# Nanobody variants against a Bacteroidales DUF4313 protein

The starting design is a 117-residue nanobody (VHH) that sits against a strand, the adjoining loop and a helical stretch of its target, a DUF4313 domain-containing protein from Bacteroidales. All structures and outcomes here are computed predictions, untested by experiment.

Target sequence: MIMAKKVIKVGGCKFILLRWRDKWVFPLISYYLSGKDSPIYFALFSWNLKEGKFVRETTVTINFPKKPRGFCCQFVDTQNNGSSIIDWLVDNGFGLETKRSVTSGLTSYPEFYFVGGVNFHKYRRFCDDHPEISKFLRI

Starting nanobody: QLQLVESGGGLVQAGGSLRLSCTASGSTSSMGWFRQGPGKEREFVASISSDGSRTYYVDSVKGRFTISRDNAKNTLYLQMNSLKSEDTAVYYCAATEASSDEGTLLWGKGTRVTVSS

Backbone model:
């Protein structure tokens, strides 16, 4: 599947947006502050031209700091995003599903291996190199 | 906007100690330290909950580094003992604003730590 891309400039940086549903989104890769081994935070933001801010459309990951997870893996919030978010991650080169999951209450959340994804490394490096992105986020 | 300012970095011999500080311009929730060595990706070092009751460390620093906070001064600390050359990096303060999503981090400009052998 060929995935569409769009480029915008914000604050002197080029942001490569991906198509998600009916929106152009920037994958923001960051970290949760609780849990071992740099728990991956992955969220999708769209650019709000009127406000001059990135607006969070959804948080893709969910963090369970006391539950075991594999190295460079994180759980995916398929409850709020549907199982199609896994297909979207794979199709856009963010990694592979590990076939493991965690249960919280009555809900099971699949584990995802991000380090195998070429696009994961590209966006992670971009976000790591540009901490000033936080100034453009609507909080 | 919340501002984070780090200090305390410098040149130190292996086996030595440094204490990093990070002062926030306003209220924060969780706070933490990350580091980025030359040519490497940014790495989590330690974090502390808003009330200071929970701490997390990357395995490579456990027993050597201690994170703490003084909420009256809006200040985060990292006591680094038994420093090694692999600890050489720019150290970044990170925080979540009190009303923000826990993964939406704000960053300081960093403070450089160089550990010489």
């Amino acid at each position: 599947m060929i995935m569409a891309k769009k480029v915008i400039k914000v604050g002197g940086c080029k942001f490569i947006l991906l198509r998600w549903r009916d929106k152009w989104v920037f994958p923001l890769i960051s970290y949760y502050l609780s849990g071992k081994d740099s728990p991956i935070y992955f969220a999708l933001f769209s650019w709000n031209l009127k406000e001059g801010k990135f607006v969070r459309e959804t948080t893709v990951t969910i963090n369970f700091p006391k539950k075991p997870r594999g190295f460079c893996c994180q759980f995916v919030d398929t409850q709020n995003n549907g199982s199609s978010i896994i297909d979207w991650l794979v199709d856009n080169g963010f990694g592979l599903e590990t076939k493991r999951s965690v249960t919280s209450g009555l809900t099971s959340y699949p584990e995802f291996y991000f380090v195998g994804g070429v696009n994961f490394h590209k966006y992670r490096r971009f976000c790591d190199d540009h901490p000033e992105i936080s100034k453009f986020l609507r909080i | 906007q919340l501002q984070l300012v780090e200090s305390g970095g410098g040149l130190v011999q292996a086996g030595g100690s440094l204490r990093l500080s990070c002062t926030a311009s306003g209220s924060t929730s969780s706070m933490g330290w990350f580091r980025q060595g030359p040519g490497k990706e940014r790495e989590f070092v330690a974090s502390i909950s808003s009330d200071g009751s929970r701490t997390y460390y990357v395995d490579s620093v456990k027993g050597r580094f201690t994170i703490s906070r003084d909420n009256a001064k809006n200040t985060l600390y990292l006591q680094m003992n038994s420093l090694k050359s692999e600890d050489t990096a720019v150290y970044y303060c990170a925080a979540t604003e009190a009303s923000s999503d826990e993964g939406t981090l704000l960053w300081g400009k960093g403070t450089r730590v160089t550990v010489s052998s």

Numbering is sequential along each chain and follows no antibody scheme. Binder Ser30, Phe34, Ser47 and Leu105 gather around target Leu33, while binder Phe34, Leu105 and Trp107 rest against target Tyr31. On the helical side, binder Glu41 forms a salt bridge with target Arg124, and binder Arg42 hydrogen-bonds to target Asp128. The binder's CDR3 loop also reaches target Tyr41, Arg56 and Ile139. Each design makes one edit to the baseline, the best design so far.

## Design 1: Asp101Val

Asp101Val is predicted to destabilize the complex greatly. The aspartate hydrogen-bonds to target Tyr41 and lies against target Arg56. With valine, the binder cannot be placed reliably. Valine has no polar group, so the loss of side-chain hydrogen bonding is a plausible cause.

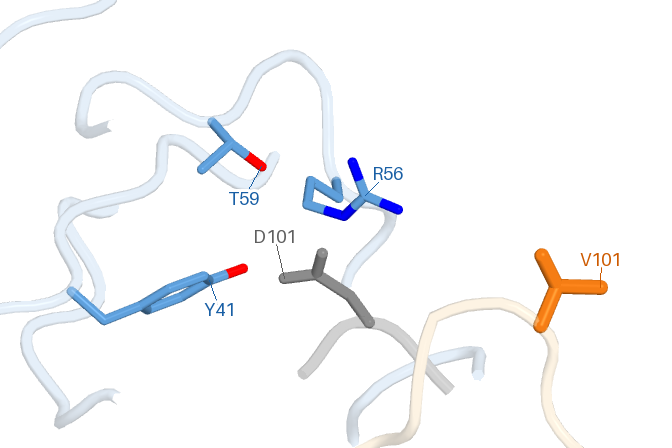
Asp101Val laid onto the baseline pose, with the old side chain gray, the new one orange, and target Tyr41, Arg56 and Thr59 blue. Here and below, any dashes link polar atoms that lie close in one sampled model; the description keeps to bonds found in a majority of the models.

## Design 2: Ser30Pro

The Ser30Pro form of the binder is predicted to grip the target far less tightly. The serine rests on target Leu33, and the variant yields no dependable pose. Proline restricts the backbone and removes its amide hydrogen, which may distort this part of the binding surface.

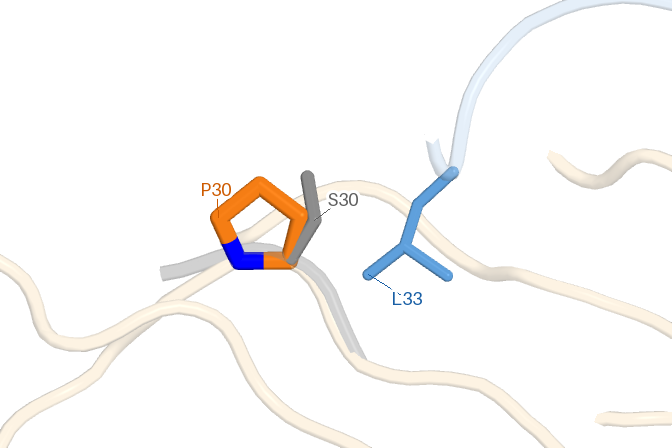
Ser30Pro laid onto the baseline pose beside target Leu33.

## Design 3: Leu106His

Leu106His is a large loss for predicted binding. The leucine lies against target Ser134 and Ile139, whereas the histidine variant has no convincing placement. A polar ring is probably a poor substitute for an aliphatic side chain next to that isoleucine.

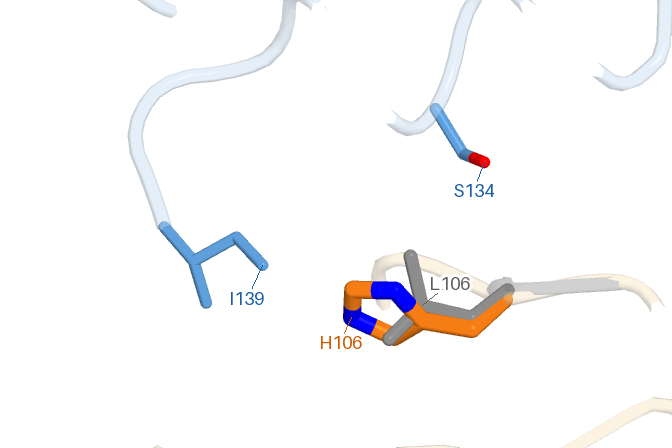
Leu106His laid onto the baseline pose near target Ser134 and Ile139.

## Design 4: Leu105Asn

The binder bearing Leu105Asn is predicted to engage the target about as tightly as the baseline does. Leucine contacts target Tyr31 and Leu33. Asparagine keeps the Leu33 contact and hydrogen-bonds to target Ser30 and the Tyr31 backbone. A side chain of similar size seems able to trade nonpolar contact for hydrogen bonds. The edit is not kept.

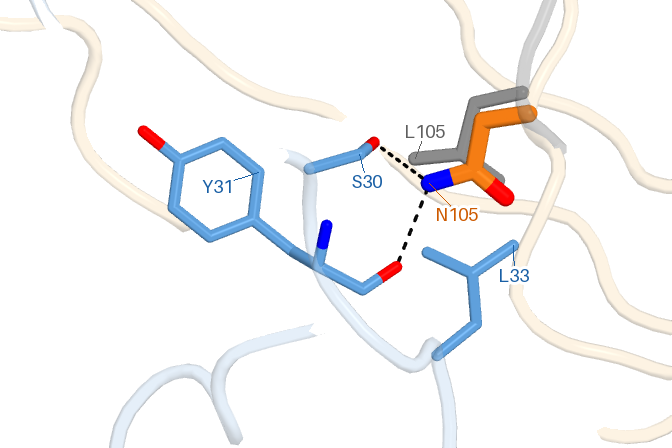
Leu105Asn with target Ser30, Tyr31 and Leu33.

## Design 5: Gly103Trp

Predicted affinity drops sharply with Gly103Trp. The glycine backbone hydrogen-bonds to target Ser30, and no clear binding mode emerges with tryptophan. The loop may pass too close to the target to fit an indole, or may need glycine's flexibility.

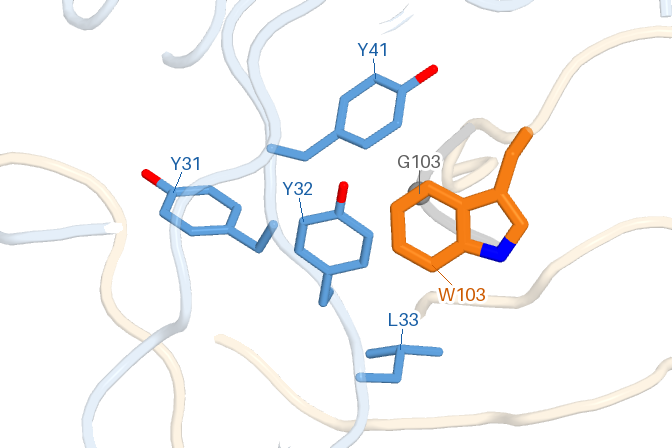
Gly103Trp laid onto the baseline pose among target Tyr31, Tyr32, Leu33 and Tyr41.

## Design 6: Ser30Phe

Ser30Phe strongly destabilizes the modelled complex. Phenylalanine could in principle extend the serine's contact with target Leu33, but the variant's position on the target is uncertain. Taken with the proline result, this suggests a need for a small residue that leaves the backbone undisturbed.

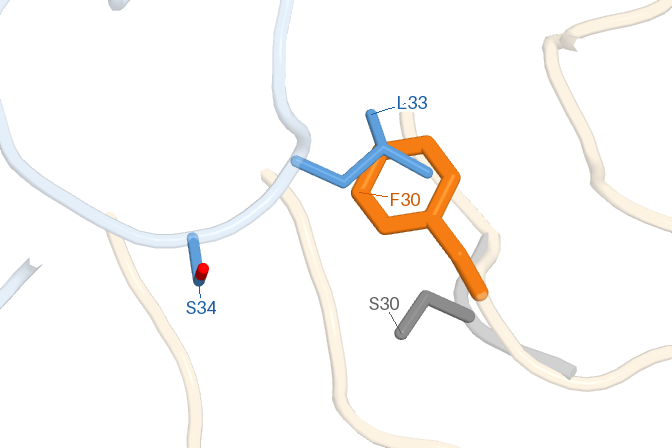
Ser30Phe laid onto the baseline pose beside target Leu33 and Ser34.

## Design 7: Thr104Ile

The Thr104Ile form is predicted to grip the target far more tightly. Threonine only grazes target Tyr41 and Leu137, while isoleucine settles against Tyr41. It keeps the branched shape and replaces the hydroxyl with hydrocarbon, which likely suits this nonpolar patch. Elsewhere, binder Asp101 gains a salt bridge with target Arg56, though binder Arg42 loses backbone hydrogen bonds and binder Trp107 leaves target Tyr31. This design becomes the baseline.

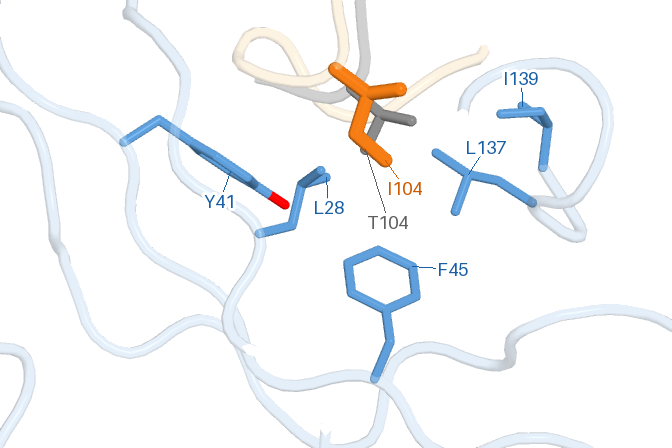
Thr104Ile with target Leu28, Tyr41, Phe45, Leu137 and Ile139.

## Design 8: Asp101Ser

Asp101Ser is roughly neutral for predicted binding. Aspartate hydrogen-bonds to target Tyr41 and Thr59 and pairs with target Arg56, whereas serine simply hydrogen-bonds to Arg56. Set beside the valine result on the earlier baseline, this suggests that polarity matters more here than charge. Aspartate stays.

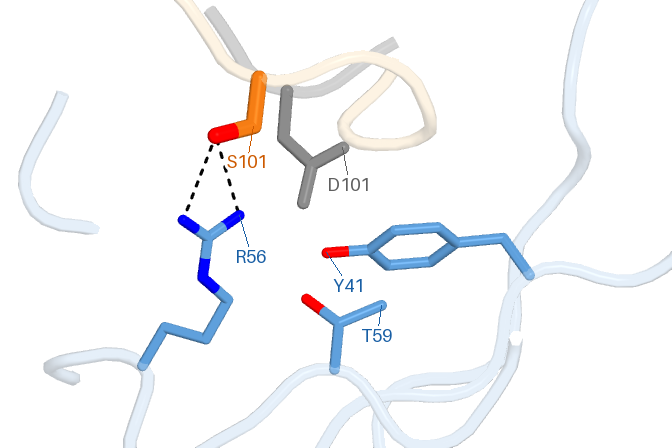
Asp101Ser with target Tyr41, Arg56 and Thr59.

## Design 9: Leu105Tyr

The binder bearing Leu105Tyr is expected to engage the target much less tightly than the baseline does. The pose shifts, and residue 105 leaves target Tyr31 and Leu33 for Ile139. Binder Ile104 moves onto target Tyr31, and binder Asp101 loses its bonds to target Tyr41 and Arg56. The ring appears too bulky for leucine's place.

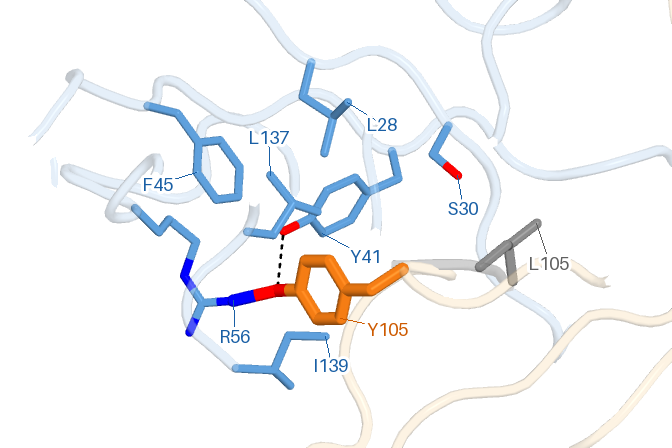
Leu105Tyr with target Leu28, Ser30, Tyr41, Phe45, Arg56, Leu137 and Ile139.

## Design 10: Leu105Trp

Computed affinity falls steeply with Leu105Trp. Leucine's contacts with target Tyr31 and Leu33 give way to an arrangement too uncertain to interpret. Since asparagine is tolerated and both aromatics are costly, size is the likely constraint.

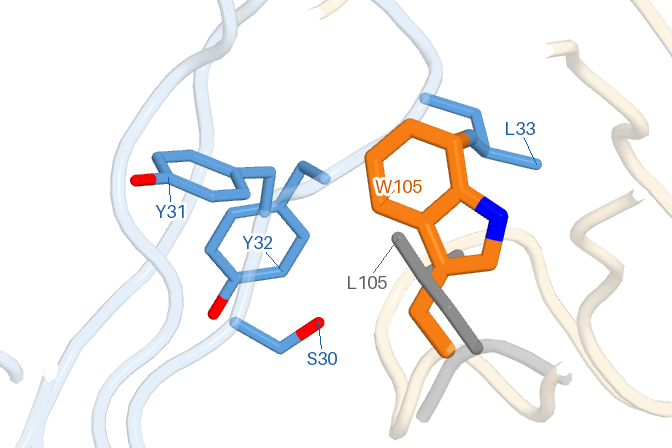
Leu105Trp with target Ser30, Tyr31, Tyr32 and Leu33.

## Design 11: Ser100Lys

Ser100Lys is predicted to stabilize the complex. Serine only brushes target Ile139, and lysine has no lasting target contact, so direct contacts do not explain the gain. Binder Trp107 returns to target Tyr31, while binder Asp101 and Glu102 lose their packing against target Tyr41 and Tyr32, respectively, which hints at a rearranged loop. Lys100 joins Ile104 in the baseline.

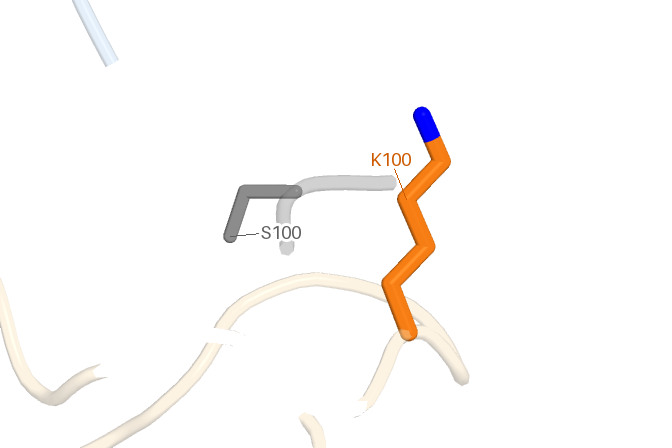
Ser100Lys with the old binder laid onto the new pose and no target residue near enough to draw.

## Design 12: Leu105Tyr

On the Lys100 baseline, the Leu105Tyr form is predicted to grip far less tightly. Leu105 sits differently in this baseline, nestling among target Tyr41, Phe45 and Leu137 with a backbone hydrogen bond to target Ser134. Tyrosine contacts only target Leu137 and Ile139, suggesting that it fits this hydrophobic site poorly too.

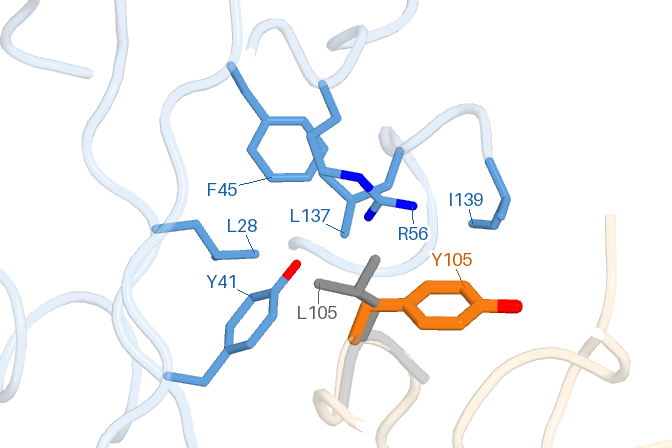
Leu105Tyr with target Leu28, Tyr41, Phe45, Arg56, Leu137 and Ile139.

## Design 13: Ser47Asp

Ser47Asp is a major loss for predicted binding. The serine now makes only glancing contact with target Leu33, and the aspartate variant finds no trustworthy pose. A carboxylate is probably unwelcome beside a nonpolar side chain and the backbone carbonyls of the target loop.

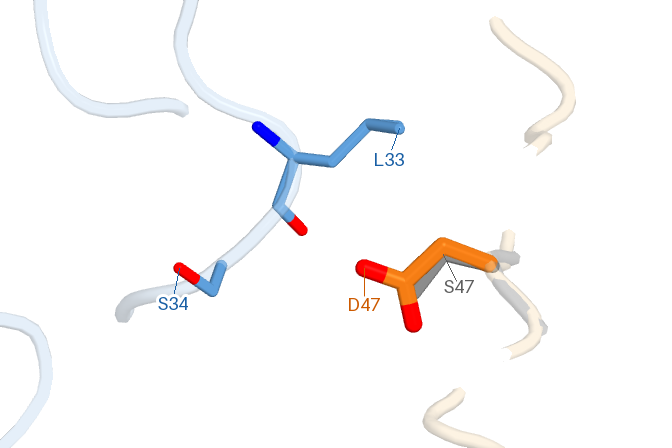
Ser47Asp laid onto the baseline pose beside target Leu33 and Ser34.

## Design 14: Ser47Arg

The binder bearing Ser47Arg is predicted to engage the target more tightly than the baseline does. Where serine hardly reaches, arginine hydrogen-bonds to the backbone of target Leu33 and lies along Leu33 and Ser34. Its length and hydrogen-bond donors seem to suit this loop, even though binder Glu41 loses its salt bridge with target Arg124. Arg47 is carried forward.

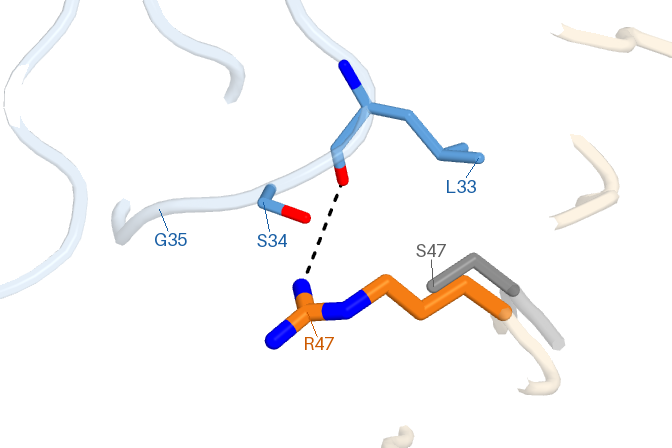
Ser47Arg with target Leu33, Ser34 and Gly35.

## Design 15: Gly103Val

Predicted affinity goes far down with Gly103Val. Glycine skims target Tyr31, Tyr32 and Tyr41, and valine presses against the latter two. Binder Glu41 regains its salt bridge, but binder Gln36 and Arg42 lose hydrogen bonds to target Asp129 and Asp128, respectively. As with tryptophan, added bulk may keep the rest of the interface from seating.

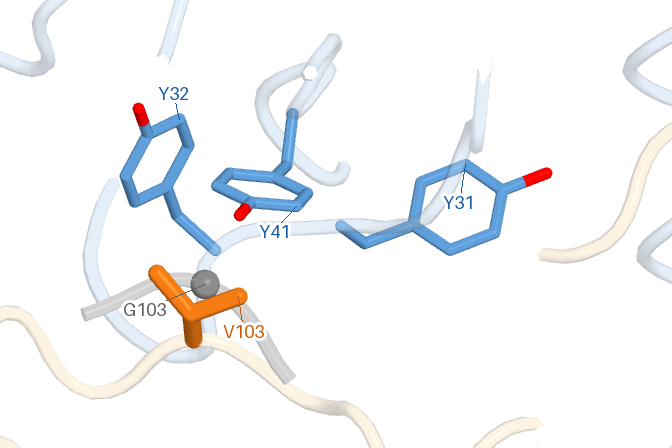
Gly103Val with target Tyr31, Tyr32 and Tyr41.

## Design 16: Leu105Tyr

On the Arg47 baseline, Leu105Tyr greatly destabilizes the modelled complex. Leucine contacts target Tyr41, Phe45, Leu137 and Ile139. Tyrosine keeps only Tyr41 among these and hydrogen-bonds to it and to target Arg56, while binder Arg42 and Trp107 lose backbone hydrogen bonds to the helical stretch. The new polar bonds apparently cannot repay those losses.

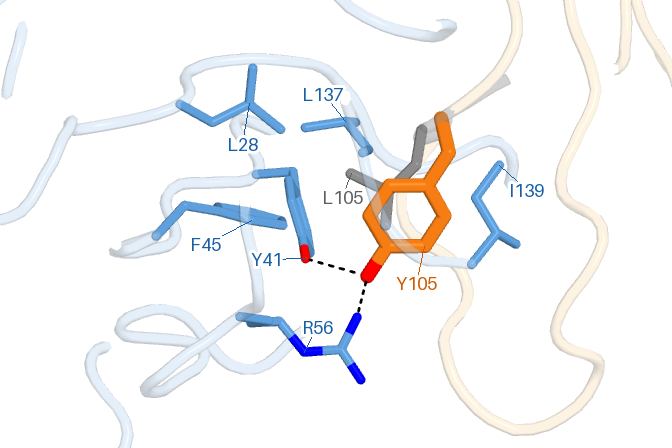
Leu105Tyr among target Leu28, Tyr41, Phe45, Arg56, Leu137 and Ile139.

## Design 17: Arg47Ala

The Arg47Ala form is predicted to grip the target less tightly. Alanine still touches target Leu33 but cannot make arginine's hydrogen bond to its backbone. The pose shifts, bringing binder Ser30 and Phe34 onto target Leu33 and breaking contacts with target Arg124 and Asp129. Arginine's reach may let the binder hold the loop and the helical stretch together, and it stays.

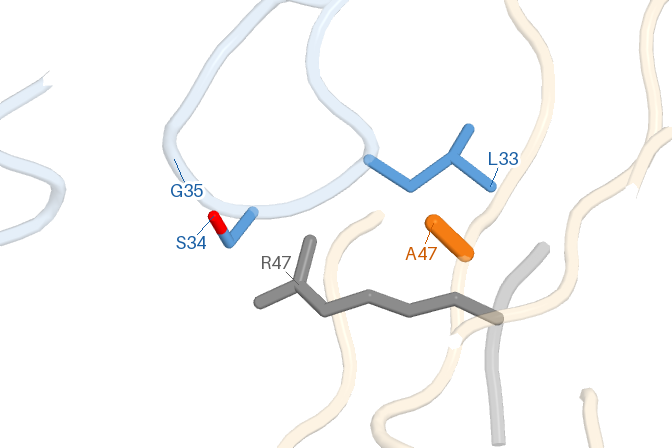
Arg47Ala with target Leu33, Ser34 and Gly35.

## Design 18: Ile104Met

Ile104Met is a loss for predicted binding. In this baseline, isoleucine lies on target Tyr31 and Leu33, and its backbone hydrogen-bonds to target Ser30 and Tyr31. Methionine turns instead to target Tyr41, Leu137 and Ile139, while binder Leu105 moves from target Tyr41 to Leu33. The neighbors roughly swap sites, perhaps because a flexible, unbranched chain holds the loop less firmly. The edit is dropped.

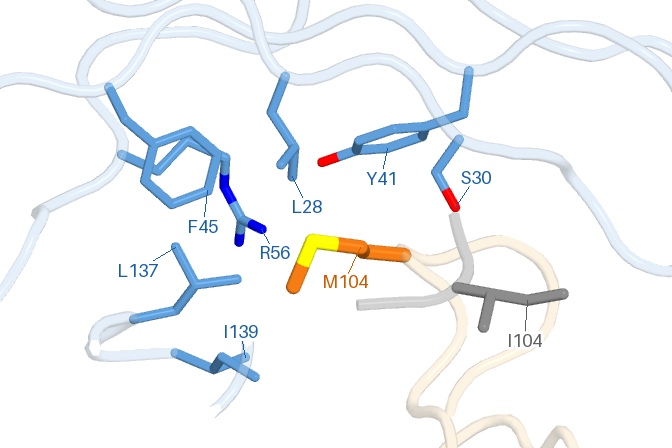
Ile104Met with target Leu28, Ser30, Tyr41, Phe45, Arg56, Leu137 and Ile139.

## Final design: Ser47Arg, Ser100Lys and Thr104Ile

Design 14 ranks best overall. It has a confidently modelled interface and is predicted to bind far better than the start.

Final nanobody: QLQLVESGGGLVQAGGSLRLSCTASGSTSSMGWFRQGPGKEREFVARISSDGSRTYYVDSVKGRFTISRDNAKNTLYLQMNSLKSEDTAVYYCAATEASKDEGILLWGKGTRVTVSS

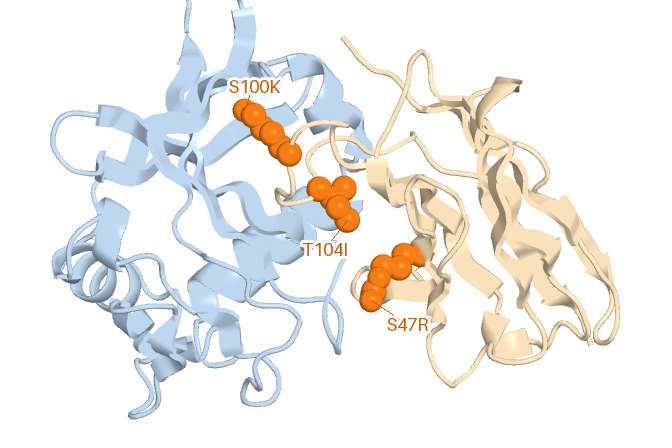
The whole final complex, with the target pale blue, the binder pale orange, and the Ser47Arg, Ser100Lys and Thr104Ile side chains as orange spheres.

## What this target wants from a binder

The predictions favor medium-sized aliphatic side chains in CDR3. Binder Ile104 covers target Tyr31 and Leu33 and pairs with the strand backbone, binder Leu105 fills the patch of target Tyr41, Phe45, Leu137 and Ile139, and binder Leu106 also meets Ile139. Binder Phe34, Gln36, Arg42, Phe44 and Trp107 support these through contacts with target Tyr31, Ser38 and the helical stretch, though no edit tests them.

Around that core, the predictions favor a long hydrogen-bond donor at binder position 47 to reach the target Leu33 backbone, a small polar residue at 101, glycine at 103 and serine at 30. Lysine is preferred to serine at 100, apparently for indirect reasons.

The changes to avoid on the binder, by these predictions, are large aromatics at 105, added bulk at 103, proline or phenylalanine at 30, aspartate at 47, valine at 101 and histidine at 106. Methionine in place of Ile104 and alanine in place of Arg47 carry smaller but clear predicted costs.